Scientist: Which surface of YjbR, a protein from Alphaproteobacteria, does this 82-residue minibinder cover?

The target sequence is: MATDKDLRRLALDLEGTTEAPHFDRTAFKVARIYVTLAPDRKTANFMFTPEEQEFKCMLAPEAFAPVPNAWGKRGATTAILAKLKVAELKSALETAYQHALPKKPKRRQKS

The starting binder is: GAEDLSPAEREVARQLAHYLYDMLGDDEDEVAEILRDPEAARDLAREAFQGDADAVALFMSVLERDLDGVLEVADEVLDARQ

Here is the predicted structure of the unmutated complex.
């Protein structure tokens, strides 16, 4: 089953991810934060879309629940790491990461 | 506009804008959408200010009185981040 160390390793394997403090949590971000690790390191909040949240919570309600605030209405979802296999954690990270990538194309810089 | 805000009002507006850009990226349209929704803005201000009820109340007072000023501060924060 997954640990906070698995989360950190897998998040930092995703291209462009940086790790920084976010209040009392640890955040992993690219263009924006896509996952935060709780201070006790037992849960993580994933920035999913509402559709992804519904799917995860439907399939694995013992592991995933909406964050109980306006972020939750926008898809933010709490996961209990000990309830996830490492492959499920990796899938959750990749899902959230995709939506945090920059949407604007870079200006062309061909010389 | 933002020139009508006191230093304390500008500071809470600035702090919330930084928080929202960290959570949403530099997506000024989505930040503005949240700021135009007072119930969402209050809920997220409670997160941003770590439950400091006085900061939340000050921010909500300014948001209700001068949305354009708050949006201008958010634009200033975005410019400083780029």
């Amino acid at each position: 089953m997954a640990t906070d160390k698995d989360l950190r390793r897998l998040a930092l394997d995703l291209e462009g991810t940086t790790e920084a403090p976010h209040f009392d949590r640890t955040a992993f971000k690219v263009a924006r934060i896509y996952v935060t690790l709780a201070p006790d390191r037992k849960t993580a909040n994933f920035m999913f879309t509402p559709e992804e949240q519904e799917f995860k919570c439907m399939l694995a309600p013992e592991a995933f629940a909406p964050v109980p605030n306006a972020w939750g209405k926008r898809g933010a979802t709490t996961a209990i790491l000990a309830k996830l296999k490492v492959a499920e954690l990796k899938s959750a990270l990749e899902t959230a990461y995709q939506h945090a990538l920059p949407k604007k194309p870079k200006r062309r810089q061909k010389s | 506009g933002a020139e009508d805000l006191s230093p304390a009002e500008r500071e809470v507006a600035r702090q919330l804008a930084h928080y929202l850009y960290d959570m949403l990226g530099d997506d000024e349209d989505e930040v503005a959408e949240i700021l135009r929704d007072p119930e969402a803005a209050r809920d997220l201000a409670r997160e941003a200010f770590q439950g400091d009820a006085d900061a939340v109340a000050l921010f909500m007072s300014v948001l209700e009185r001068d949305l354009d000023g708050v949006l201008e501060v958010a634009d200033e924060v975005l410019d400083a981040r780029q």

Colleague: It covers a patch of helix, strand and loop where the target's His22, Phe23, Met47, Ala70 and Trp71 offer rings and nonpolar surface, alongside polar Asn69 and positively charged Arg74. All the structures and changes in binding here come from computation, with no measurement behind them.

Scientist: What happens with isoleucine in place of Gly25, in the loop after the binder's first helix?

Colleague: The mutant is a far poorer predicted binder. Gly25 only grazes the target's Ala31 and Arg32, and with isoleucine there is no reliable bound arrangement. The loop may need glycine's backbone freedom, or it may lack room for a branched side chain.

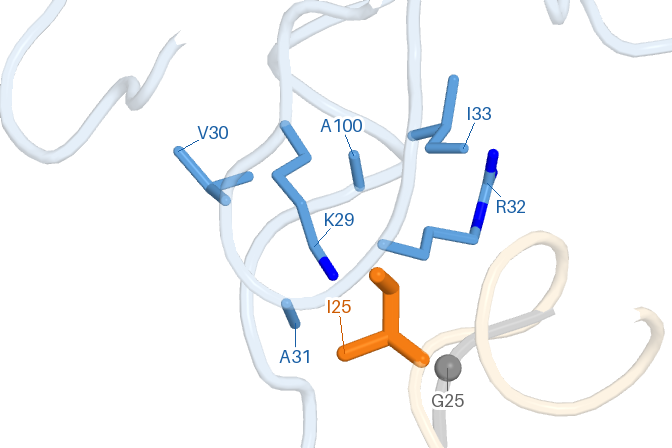
Isoleucine in place of Gly25, overlaid on the earlier pose near target Ala31 and Arg32, with the old side chain gray, the new one orange and target residues blue. Only one of the repeated predictions is pictured each time, with dashes for its possible hydrogen bonds; the text follows the consensus of the predictions, so the two can differ.

Scientist: And tyrosine in place of Leu24, in the first helix?

Colleague: It underperforms in silico against the incumbent, the best design so far. Leu24 rests against target Trp71, whereas tyrosine meets target Arg32 and Met47. New contacts form elsewhere, including a salt bridge from binder Asp37 to target Arg74, but binder Tyr19 and Leu20 also let go of Trp71. Losing that cluster probably outweighs the gains.

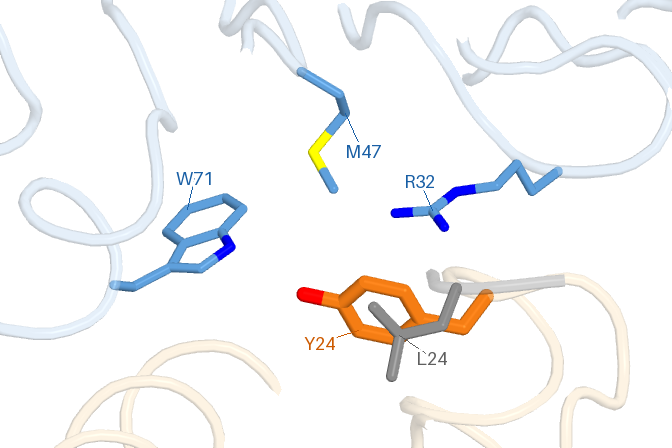
Tyrosine in place of Leu24, with target Arg32, Met47 and Trp71.

Scientist: What about tryptophan in place of Tyr19, on the same helix?

Colleague: The modelled interface deteriorates sharply. Tyr19 lies against the target's His22, Phe23 and Trp71 and hydrogen-bonds to Trp71. Tryptophan keeps only the His22 and Phe23 contacts, which suggests that tyrosine's smaller ring and hydroxyl are better suited to joining all three.

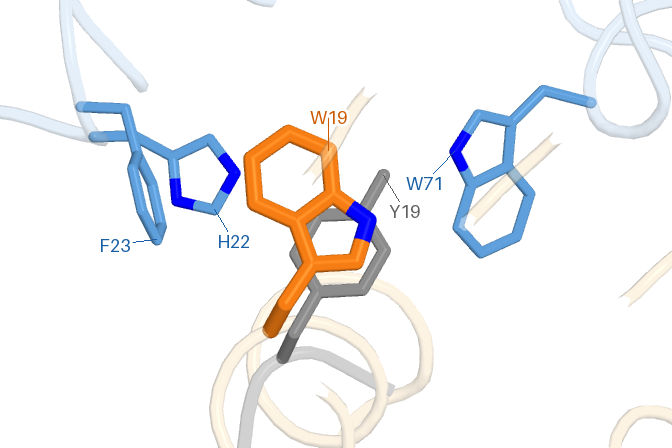
Tryptophan in place of Tyr19, with target His22, Phe23 and Trp71.

Scientist: How does tyrosine in place of Ile34 fare, in the second helix?

Colleague: The predicted effect is negative. Isoleucine touches target Arg74; tyrosine keeps that contact, adds a hydrogen bond to it and reaches target Trp71. Meanwhile binder Glu30 gains a salt bridge to target Arg32, and binder Asp22 loses one to target Lys29. These exchanges don't clearly explain the decline.

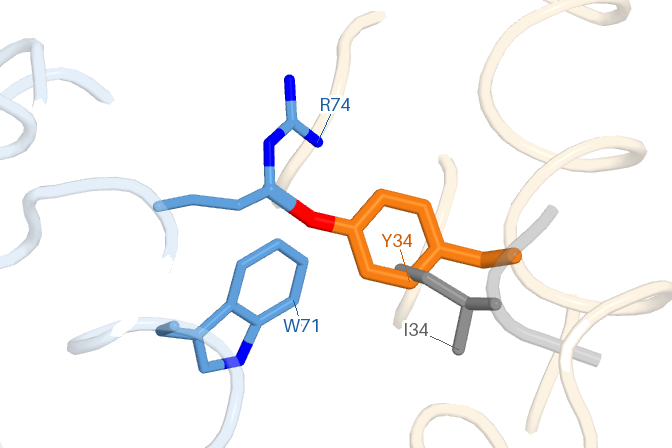
Tyrosine in place of Ile34, with target Trp71 and Arg74.

Scientist: In the third helix, what does aspartate in place of Glu47 do?

Colleague: It makes a poorer predicted binder. Both acids hydrogen-bond to target Asn69, and the mutant adds a salt bridge between binder Asp27 and target Lys106. Aspartate's shorter reach could matter, but the contacts give no clear reason.

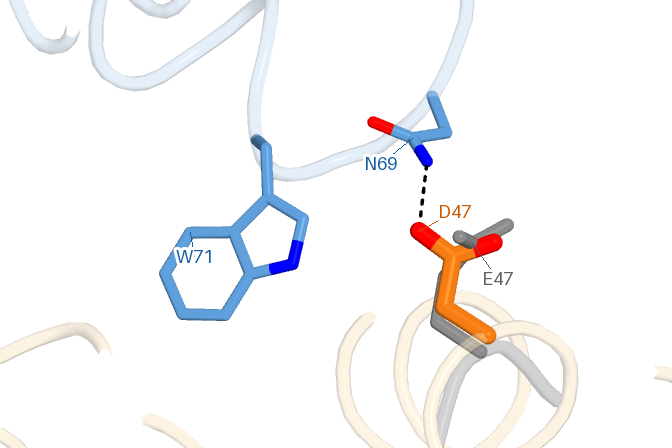
Aspartate in place of Glu47, with target Asn69 and Trp71.

Scientist: And phenylalanine in place of Glu30, in the second helix?

Colleague: That is predicted to be severely damaging. Glu30 forms a salt bridge with target Arg74, and the mutant cannot be placed on the target with confidence. The edit both removes a charge and adds a bulky ring, so it doesn't establish that the salt bridge itself is needed.

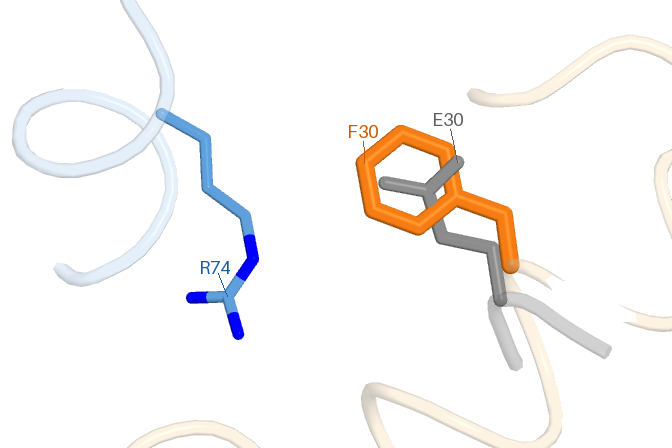
Phenylalanine in place of Glu30, with target Arg74.

Scientist: What comes of glutamate in place of Leu44, in the third helix?

Colleague: The mutant underperforms badly in silico. Leucine nestles against the target's Ala70 and Trp71, while glutamate yields no dependable complex. Burying a charge against nonpolar surface is costly, and that is a likely cause.

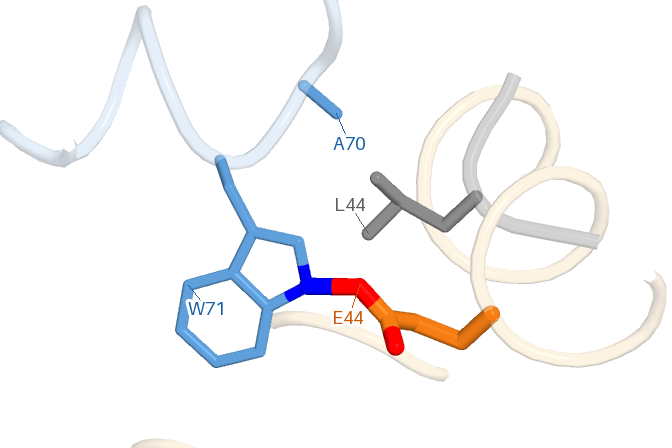
Glutamate in place of Leu44, with target Ala70 and Trp71.

Scientist: Suppose the first helix has asparagine in place of Asp22 and phenylalanine in place of Met23, and a loop has methionine in place of Gln50?

Colleague: The modelled interface deteriorates. Asparagine keeps the backbone hydrogen bond to target Ile33 and leans against that residue, but loses aspartate's salt bridge to target Lys29. Phenylalanine retains methionine's contacts with target Met47 and Trp71, adding His22 and Ile33. Binder position 50 touches target Phe23 either way. The extra contacts bring no net benefit, and no single edit can be blamed.

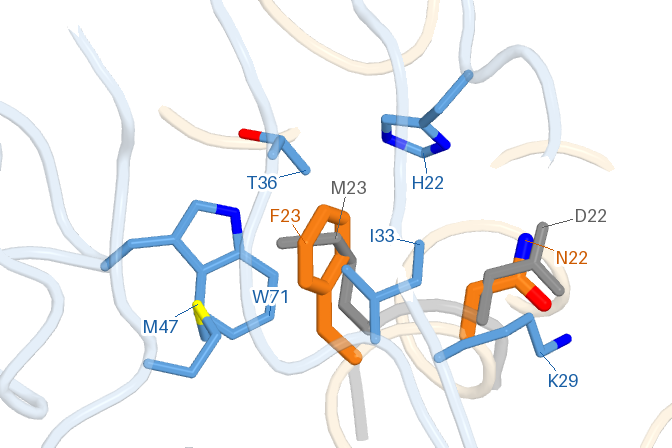
Phenylalanine in place of Met23 and asparagine in place of Asp22, with target His22, Lys29, Ile33, Met47 and Trp71.

Scientist: What about arginine in place of Glu47, in the third helix?

Colleague: It is predicted to be damaging. Arginine still touches target Asn69, but without glutamate's hydrogen bond. Since aspartate keeps that bond and also falls short, length and charge may both count here.

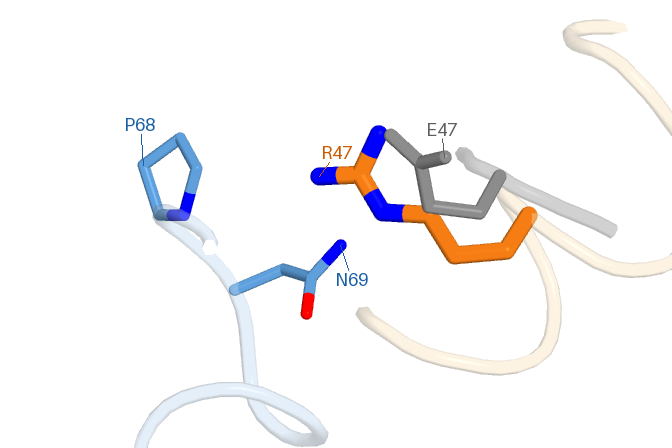
Arginine in place of Glu47, with target Pro68 and Asn69.

Scientist: Across the first two helices and their connecting loop, how about valine in place of Leu24, phenylalanine in place of Gly25 and tyrosine in place of Glu33?

Colleague: The predicted effect is strongly negative, and the starting design remains the incumbent. There, Leu24 contacts target Trp71, Gly25 skims target Ala31 and Arg32, and Glu33 pairs with target Arg74. The mutant has no convincing docked position. Replacing glycine might be enough, as with isoleucine, but these edits can't be separated.

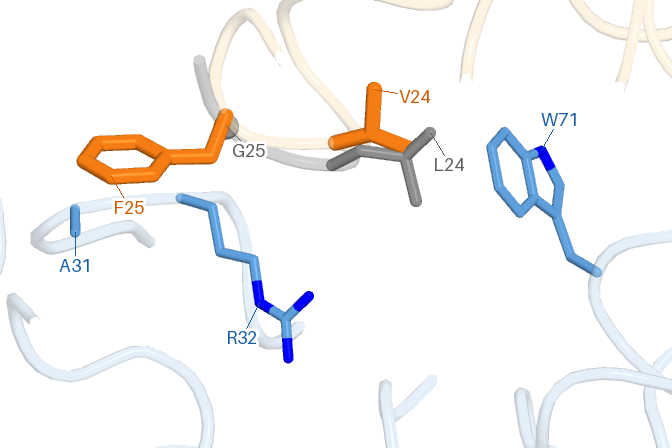
Valine in place of Leu24 and phenylalanine in place of Gly25, with target Ala31, Arg32 and Trp71.

Scientist: And phenylalanine in place of Leu16, in the first helix?

Colleague: This mutant is a better predicted binder and becomes the incumbent. Neither side chain makes sustained contact with the target, so contacts don't explain the gain. The larger ring might help support the binder's own fold.

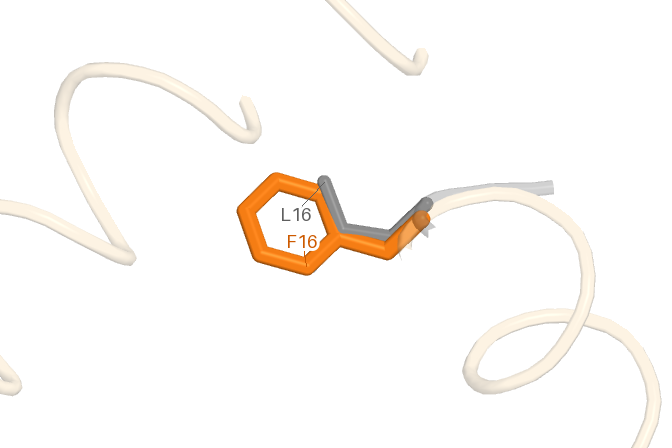
Phenylalanine in place of Leu16, with no target residue near enough to draw.

Scientist: On that background, what does glutamine in place of Asp27 do, in the loop after the first helix?

Colleague: It outperforms the incumbent in silico and is carried forward with Phe16. Aspartate forms a salt bridge with target Lys103, whereas glutamine has no lasting target partner, and binder Ile34 also loses touch with target Arg74. Those losses don't account for the result, but they suggest that this salt bridge is dispensable.

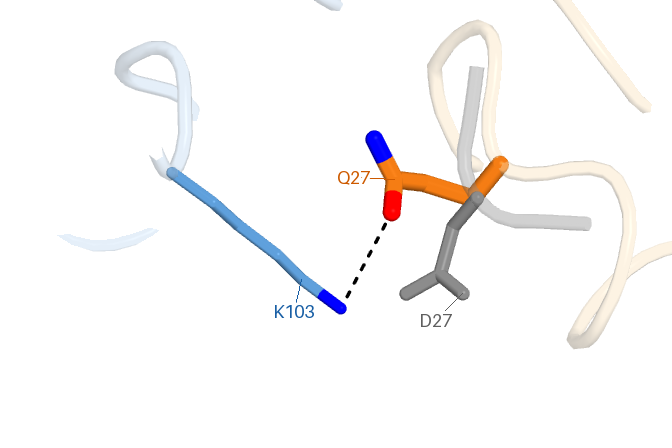
Glutamine in place of Asp27, with target Lys103.

Scientist: How does glutamate in place of Met23 fare, in the first helix?

Colleague: It is a much poorer predicted binder than the incumbent. Methionine fits against the target's Met47 and Trp71, and with glutamate no trustworthy binding mode emerges. As at binder position 44, a charge seems ill suited to the nonpolar surface around that tryptophan.

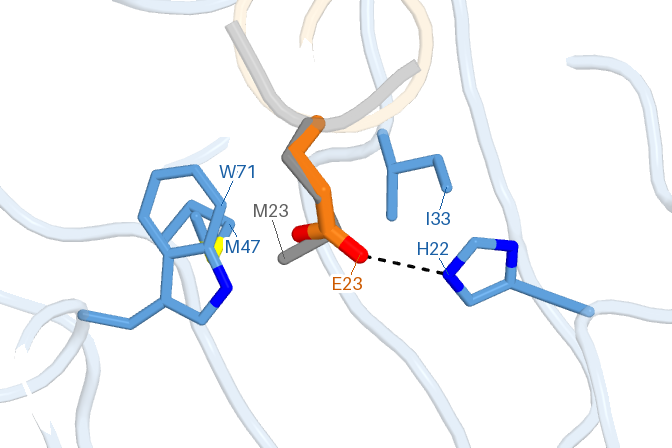
Glutamate in place of Met23, with target His22, Ile33, Met47 and Trp71.

Scientist: What about alanine in place of Glu30 in the second helix, asparagine in place of Asp66 in a loop, and arginine in place of Ala80 in the fifth helix?

Colleague: Together they are predicted to be advantageous, and all three join the incumbent. Alanine only brushes target Arg74, giving up glutamate's salt bridge, while binder positions 66 and 80 have no persistent target contact before or after. No edit can take the credit alone. Still, the contrast with phenylalanine at position 30 suggests that bulk is more troublesome there than lost charge.

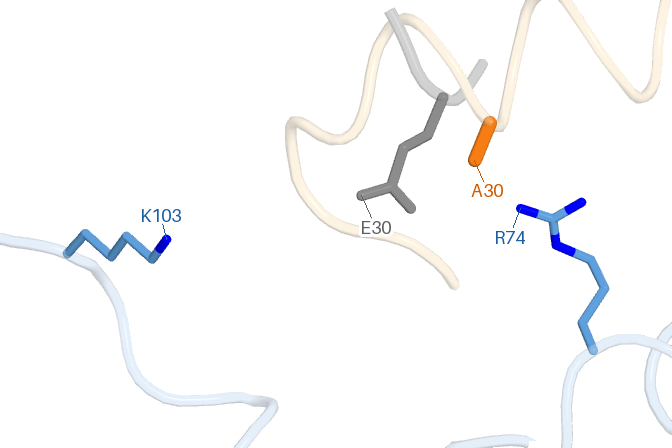
Alanine in place of Glu30, with target Arg74 and Lys103.

Scientist: And tyrosine in place of Leu44, in the third helix?

Colleague: The modelled interface deteriorates greatly, so leucine stays. Tyrosine preserves the contacts with target Ala70 and Trp71 and adds a hydrogen bond to target Arg74. However, binder Ile34 comes away from Trp71, and binder Asp43 from target Asn69. Target Lys29 gains a salt bridge with binder Asp22 but also sits near the like charge of binder Arg81. The larger ring may be displacing its neighbours.

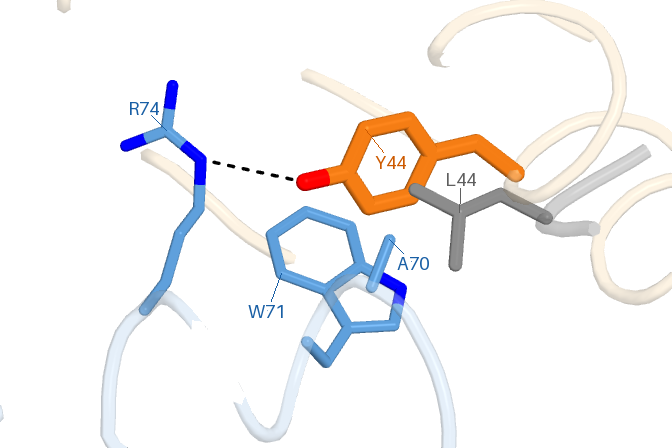
Tyrosine in place of Leu44, with target Ala70, Trp71 and Arg74.

Scientist: What happens with histidine in place of Glu47, on the same helix?

Colleague: It underperforms in silico by a wide margin. In the incumbent, glutamate makes only glancing contact with the target's His22, Phe23, Asn69 and Trp71, while histidine hydrogen-bonds to Asn69. That added bond leaves the large decline unexplained.

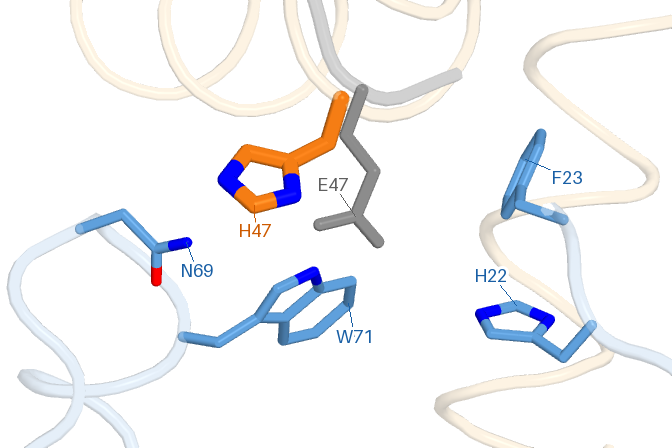
Histidine in place of Glu47, with target His22, Phe23, Asn69 and Trp71.

Scientist: Which design is best overall?

Colleague: The one carrying Phe16, Gln27, Ala30, Asn66 and Arg80. It is a far better predicted binder than the start, and its interface is modelled with confidence.

Its sequence is: GAEDLSPAEREVARQFAHYLYDMLGDQEDAVAEILRDPEAARDLAREAFQGDADAVALFMSVLERNLDGVLEVADEVLDRRQ

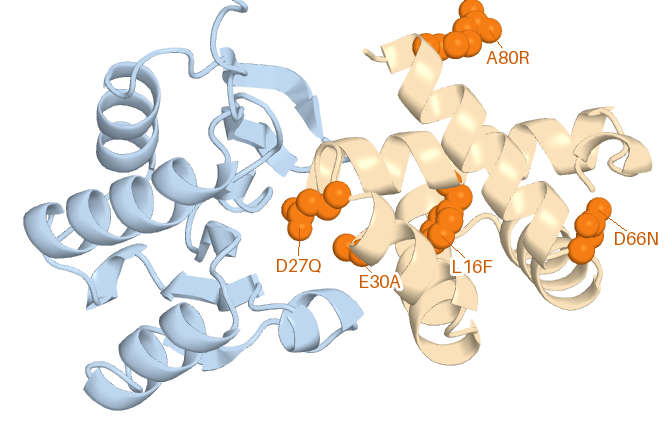
The whole final complex, with the target pale blue, the binder pale orange and side chains that differ from the start as orange spheres.

Scientist: So what does this target want from a binder?

Colleague: The predictions favor a largely nonpolar cradle for target Trp71, built from binder Tyr19, Leu20, Met23, Leu24, Ile34 and Leu44, with Tyr19 also supplying a hydrogen bond and reaching target His22 and Phe23. Around it, binder Asp22 and Asp43 hydrogen-bond to the target backbone at Ile33 and Ala70 respectively, binder Glu33 pairs with target Arg74, and binder Gln50 meets target Phe23, though none of these outer positions is tested alone.

Within the binder, they also favor glycine at 25, glutamate at 47, phenylalanine at 16 and glutamine at 27, and they accommodate a small residue at 30. They argue against acids at 23 and 44, tryptophan at 19, phenylalanine at 30, and tyrosine at 24, 34 or 44. Extra hydrogen bonds and salt bridges are an unreliable guide here: the predicted gains come from keeping the cradle's side chains and editing outside it.